User: An arginine on one of the target's helices is ringed by acidic and aromatic side chains from my nanobody. The target is a BON domain-containing protein from Deinococcus psychrotolerans.

Target: MPMGVVASVSDGWLTLSGQVEWQYQRNAAYNSVRFLSGAKNFTNLITLVSKPTSDDVQGRIQSALVRSAYVDASNITVNVKGDTVTLTGNVRSYMERDVIENAAWAAPGVLNVNDNVTVLD

Starting nanobody: QVQLQESGGGLVQAGGSLRLSCAASGSVTSIDVMGWYRQAPGKEREFVATILGEVRPAYADSVKGRFTISRDNAKNTVYLQMNSLKPEDTAVYYCAVEIEVPGYPGVYEKYWGQGTQVTVSS

Modelled complex:
Amino acid sequence: MPMGVVASVSDGWLTLSGQVEWQYQRNAAYNSVRFLSGAKNFTNLITLVSKPTSDDVQGRIQSALVRSAYVDASNITVNVKGDTVTLTGNVRSYMERDVIENAAWAAPGVLNVNDNVTVLD
Amino acid sequence: QVQLQESGGGLVQAGGSLRLSCAASGSVTSIDVMGWYRQAPGKEREFVATILGEVRPAYADSVKGRFTISRDNAKNTVYLQMNSLKPEDTAVYYCAVEIEVPGYPGVYEKYWGQGTQVTVSS
């Protein structure tokens, strides 16, 4: 069962807790309570719950690559098997390879990245 | 708040071609990428292609060289030209869009169409 967000106050501490699917929901929960508080301190214990499927993970990574101004996604192959992403292809710089690898790590549910992308001189 | 309508599916012989369309309506000014996915009977939905704007596509390996994604931003419509079709391309094809959440750069929500059936007979 997904958990909603709960705000509590104890001894001047405002604590947010619960589960959300996205970072923006976590931030929105904080923003909704920060103006109501006379609390001296804040703790945000909201956790993120990932709900990826393997087919959606590949698509999200490919979309992230086409969004990047630093990467030509047409030369990159993304293969997703379970929680592991394998990247192959070629790029012109180590910065581009880092961008590609970071896009894979950022996808929900990814636990391993095999970065086989080659850097061409 | 965005609605997606696929069309262009049908029955075709192996080696044939089909062109899928997906028109977006509603809150369309925030659409970032548009793409295509497919789900064969008894299988998980899989990525097919995505495109940013009208010129930055990416494809699954299984369709590279046979399928071409394109997009008409003025009509908020994405297309999939499918050539050299094989029986293993038989699936329900889904349109999807990703929309950046206002105030949260880098966060994208995905919206799905209802799908259109493509059947390739041998």

Advisor: That is R67, numbering each chain sequentially rather than by an antibody scheme. All structures and binding effects here are computed, not measured.

User: What happens to binding with T to S at position 29, V to P at 33 and V to P at 101?

Advisor: Binding probably deteriorates sharply. The binder's T29 has no lasting contact, but V33 rests on target S63 and R67, and V101 on target Y24. The variant cannot be placed reliably, perhaps because prolines distort CDR1 and CDR3.

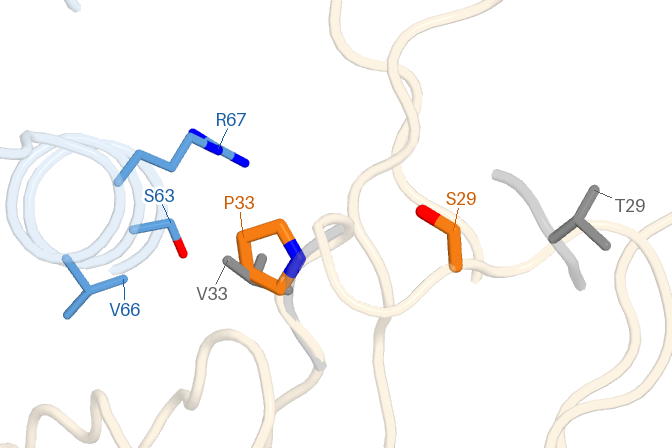
Mutations at 29 and 33 near target S63, V66 and R67, with old side chains gray, new ones orange and target residues blue. In every panel, a dashed line is a polar contact in that particular model; the text follows the consensus of the predictions, so the two can differ.

User: Do Y to R at position 59, Y to F at 104 and Y to R at 108 give better affinity?

Advisor: No, much poorer predicted affinity. The binder's Y59 grazes target Q62, Y104 lies on target Y24, and Y108 on target R67. Arginine at 108 may repel R67, though it is not tested alone.

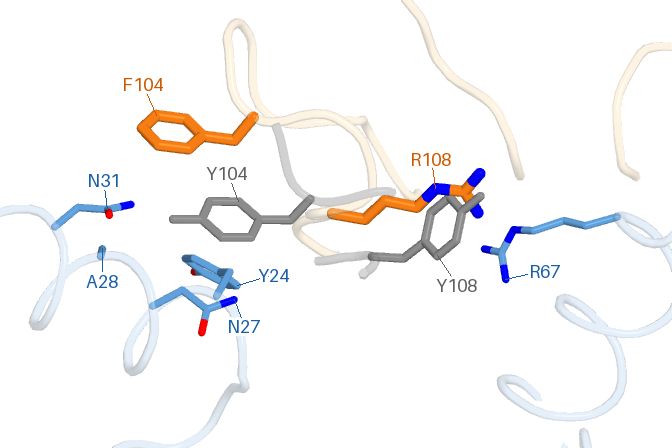
Mutations at 104 and 108 near target Y24 and R67.

User: Say what L to F at position 52 does to the interaction.

Advisor: It tightens the predicted interaction, and this design becomes the incumbent. In CDR2, leucine touches target V66, while phenylalanine covers R67 too, plausibly because a broad ring suits arginine's long side chain. The binder's R56 also gains a hydrogen bond to the R67 backbone.

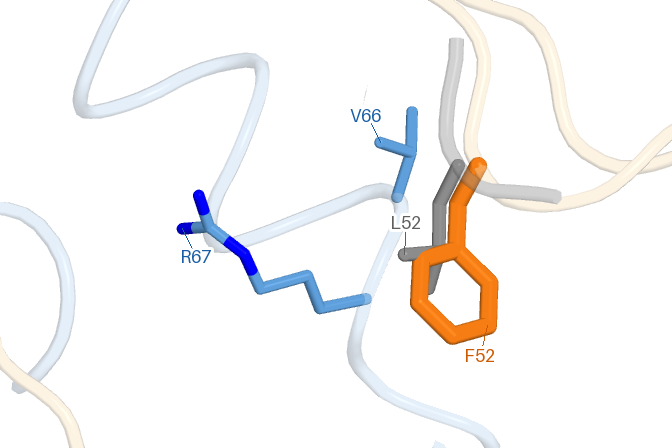
L to F at position 52 beside target V66 and R67.

User: Do T to G at position 50, Y to P at 59 and Y to S at 108 improve binding?

Advisor: No, predicted binding is far worse. The binder's T50 fits against target Q62 and V66 and hydrogen-bonds to S63. Glycine removes that side chain and serine removes the ring at 108, while proline may strain CDR2.

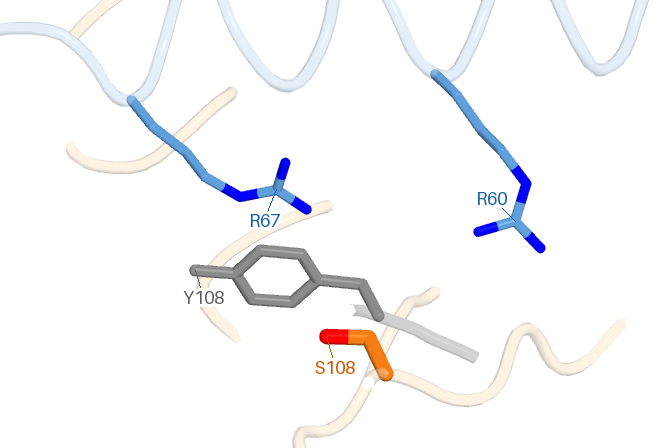
Y to S at position 108 near target R60 and R67.

User: Tell me whether R to D at position 56, E to Q at 98 and K to H at 110 gain or lose affinity.

Advisor: The design is expected to lose much of its affinity. The binder's R56 hydrogen-bonds to the target backbone at V66 and R67, while E98 and K110 form salt bridges with target R67 and D56 respectively. Reversing one charge and largely neutralising the others likely undoes these pairings.

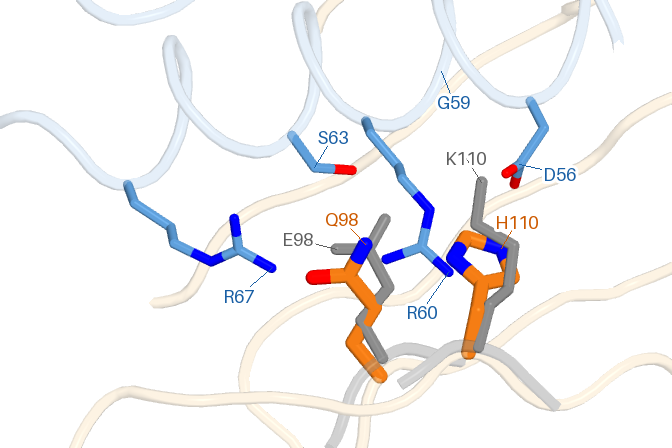
Mutations at 98 and 110 near target D56, R60, S63 and R67.

User: Predict the outcome of Y to S at position 59 on complex formation.

Advisor: Complex formation is predicted to be strongly disfavoured. The tyrosine only brushes target Q62, so contacts do not explain this.

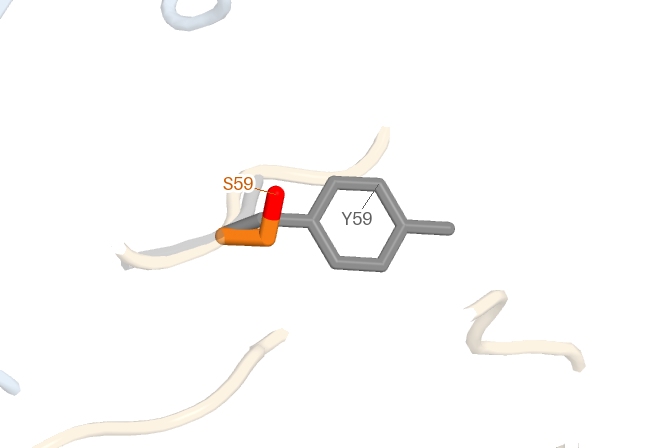
Y to S at position 59, with no target residue close enough to draw.

User: What happens with T to K at position 50, F to E at 52 and R to K at 56?

Advisor: Binding probably deteriorates badly. The binder's T50 and F52 both cover target V66, a hydrophobic patch likely to resist charges. Lysine at 56 also offers fewer hydrogen-bond donors than arginine.

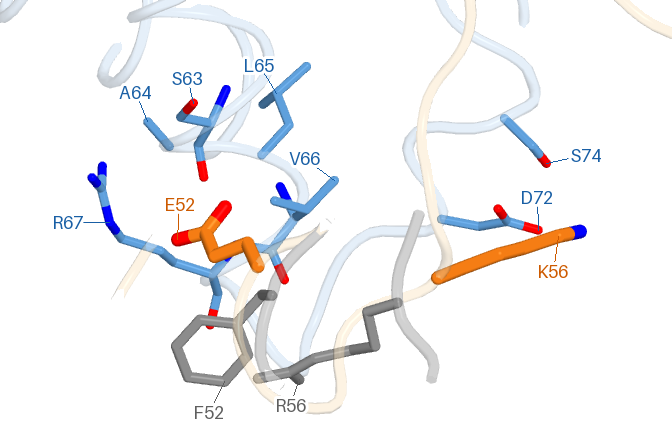
Mutations at 52 and 56 near target V66 and R67.

User: Do V to L at position 33, Y to W at 59 and Y to R at 108 beat the incumbent's affinity?

Advisor: No, computed affinity is far poorer. Leucine may crowd target S63 and R67 where valine fits, and arginine again brings positive charge toward R67. The bulkier ring at 59 could also contribute.

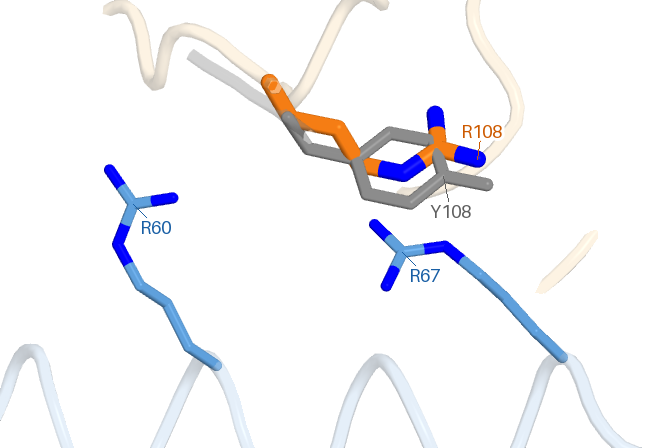
Y to R at position 108 beside target R60 and R67.

User: Say what I to L at position 51, A to N at 58 and Y to L at 104 do.

Advisor: They greatly loosen the modelled interaction. In the incumbent, I51 and A58 merely skim the target around V66, and Y104 has no stable contact. Asparagine might be too large at 58, but the contacts settle nothing.

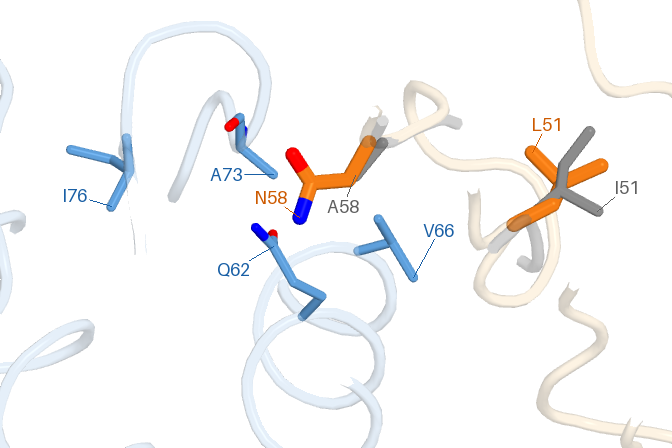
Mutations at 51 and 58 near target Q62, V66 and A73.

User: Do Y to N at position 59, E to D at 98 and Y to Q at 108 improve binding?

Advisor: No, they are predicted to make it much worse. Aspartate keeps the charge but may fall short of target S63 and R67, both of which the binder's E98 reaches. The ring over R67 at 108 also disappears.

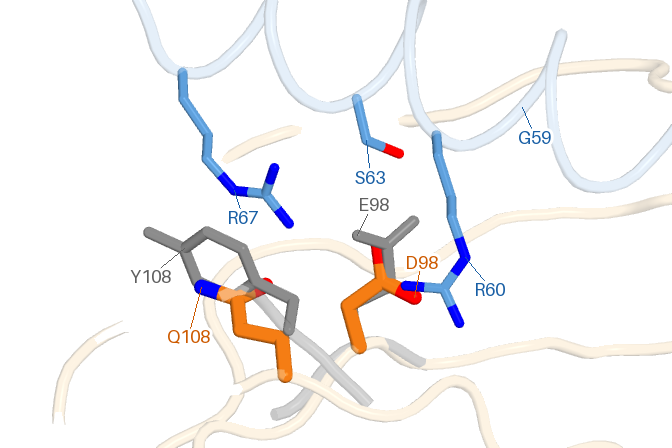
Mutations at 98 and 108 near target R60, S63 and R67.

User: Tell me whether A to G at position 58 gains or loses affinity.

Advisor: It loses predicted affinity heavily. Alanine only lightly meets target Q62, V66 and A73, so a change in CDR2 backbone behaviour seems likelier than lost packing.

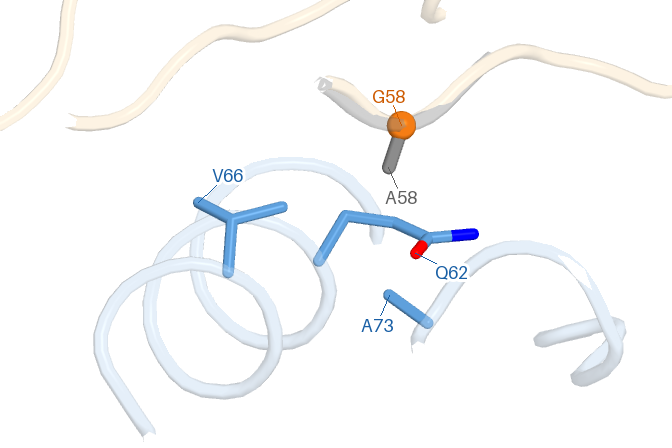
A to G at position 58 near target Q62, V66 and A73.

User: Predict the outcome of F to M at position 52.

Advisor: Complex formation is predicted to be heavily disfavoured, with no dependable binding arrangement. Hydrophobicity alone seems insufficient against target V66 and R67. Methionine may be too flexible, compared with phenylalanine or the original branched leucine.

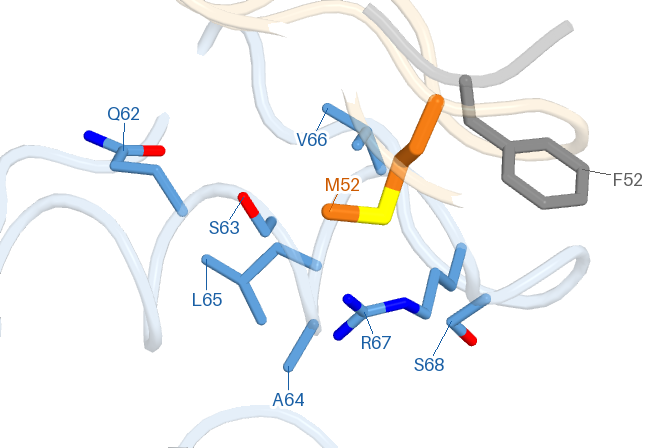
F to M at position 52 beside target V66 and R67.

User: What happens with D to A at position 32?

Advisor: Binding probably deteriorates steeply. This CDR1 aspartate forms a salt bridge with target R67, which alanine cannot. The binder's E98 apparently does not suffice as that arginine's only acidic partner.

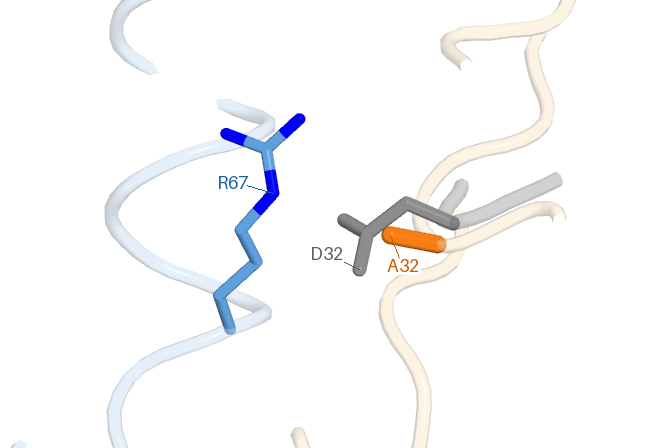
D to A at position 32 beside target R67.

User: Does Y to L at position 108 give better affinity?

Advisor: No, far poorer modelled affinity. This CDR3 tyrosine hydrogen-bonds through its backbone to target R60 and lays its side chain on R67. Leucine has the same backbone, so the aromatic side chain is probably what is missed.

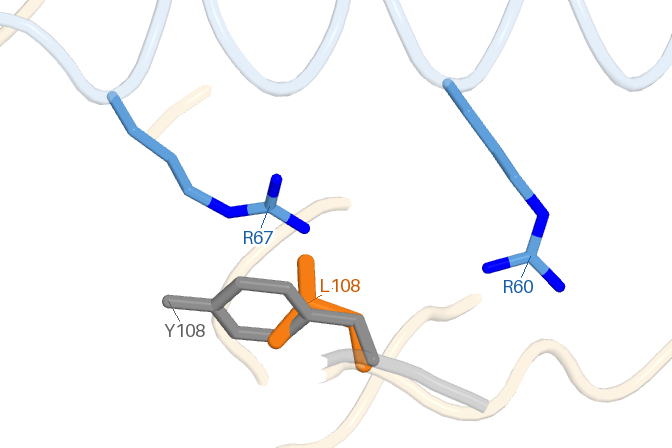
Y to L at position 108 near target R60 and R67.

User: Say what D to H at position 32, R to K at 56 and V to T at 107 do.

Advisor: They loosen the predicted interaction severely. Histidine removes the acid facing target R67, echoing the alanine result. But lysine may also weaken the hold on the target backbone, and threonine puts a polar group against target Y24.

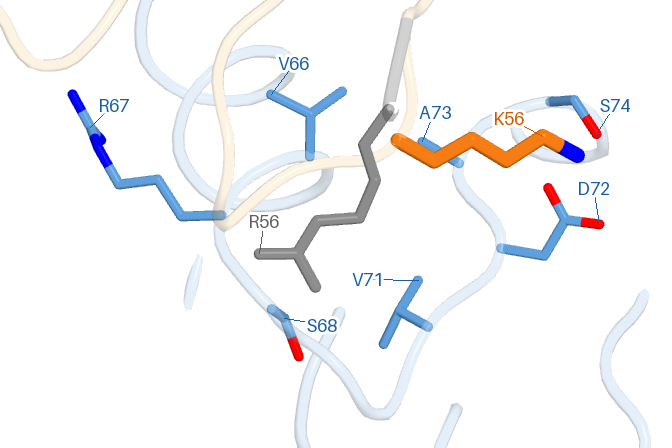
R to K at position 56 near target V66, R67 and S68.

User: Do V to A at position 33, F to L at 52 and A to S at 58 improve binding?

Advisor: No, expected binding is much worse. Restoring leucine likely gives up phenylalanine's contact with target R67, and alanine at 33 offers that arginine less cover. Serine's share, near target Q62, is unclear.

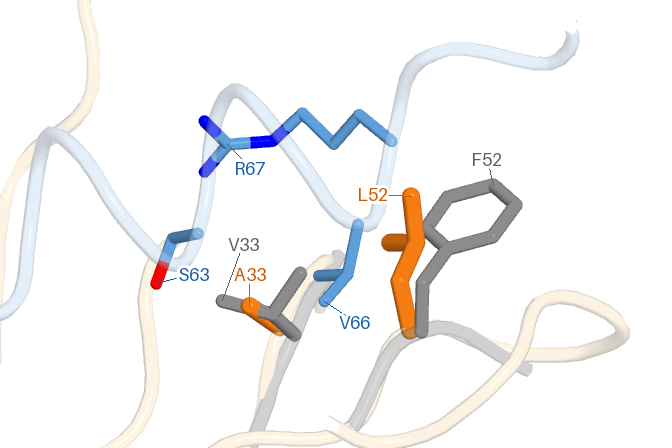
Mutations at 33 and 52 near target S63, V66 and R67.

User: Tell me whether F to M at position 52, Y to L at 104 and K to Y at 110 gain or lose affinity.

Advisor: The predicted loss is large, as with methionine alone. Tyrosine at 110 removes a like charge near target R60 but also the salt bridge to target D56, and the balance cannot be read here.

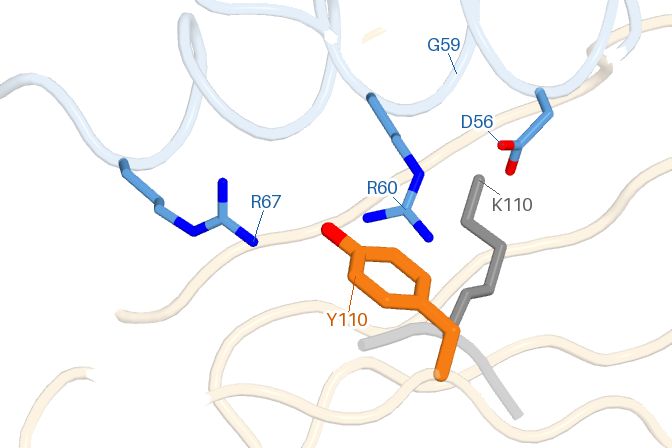
K to Y at position 110 near target D56 and R60.

User: Predict the outcome of P to A at position 57, A to G at 58 and Y to S at 59.

Advisor: Complex formation is predicted to be strongly favoured, making this the incumbent. These CDR2 residues touch the target only lightly, before and after: A57 now brushes A73 and S74 as well as V66, and the binder's R56 gains packing on V66. That hardly explains the gain. The mutations at 58 and 59 each do badly alone, so removing proline may let the segment settle differently, though that mutation is never isolated.

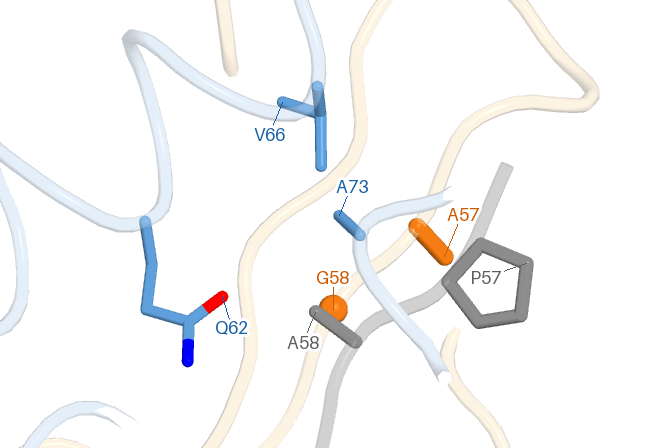
Mutations at 57 and 58 near target Q62, V66 and A73.

User: Which design is best overall, and what does this target want?

Advisor: The best carries F52, A57, G58 and S59, and is predicted to bind far better than the start.

Final nanobody: QVQLQESGGGLVQAGGSLRLSCAASGSVTSIDVMGWYRQAPGKEREFVATIFGEVRAGSADSVKGRFTISRDNAKNTVYLQMNSLKPEDTAVYYCAVEIEVPGYPGVYEKYWGQGTQVTVSS

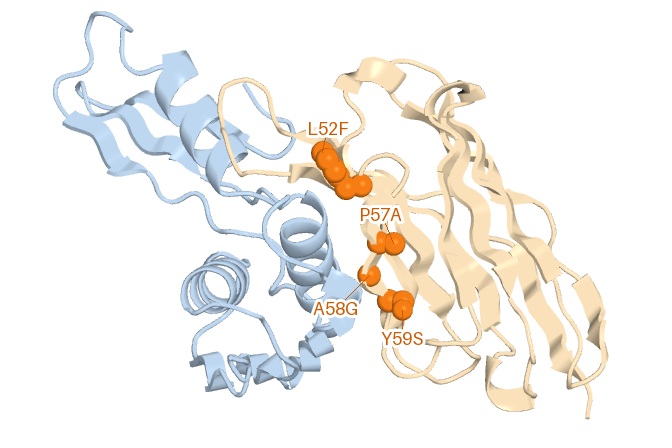
The final complex, with the target pale blue, the binder pale orange and side chains that differ from the start as orange spheres.

The predictions favour surrounding target R67 with acids at binder positions 32 and 98, aromatic rings at 52 and 108, and a compact valine at 33. Single mutations support 32, 52 and 108; the others rest on contacts and combined changes.

Along the same helix, the binder's T50 hydrogen-bonds to target S63, R56 holds the backbone at V66 and R67, and framework Y37 and F47 cover G59. Further out, binder R45 and K110 pair with target D55 and D56, binder D61 bonds to target T77, and CDR3's V101 and Y104 rest on target Y24.

The predictions favour small residues at binder positions 57 to 59 as a set, and argue against making the changes at 58 or 59 alone, or stripping acids and rings from around target R67.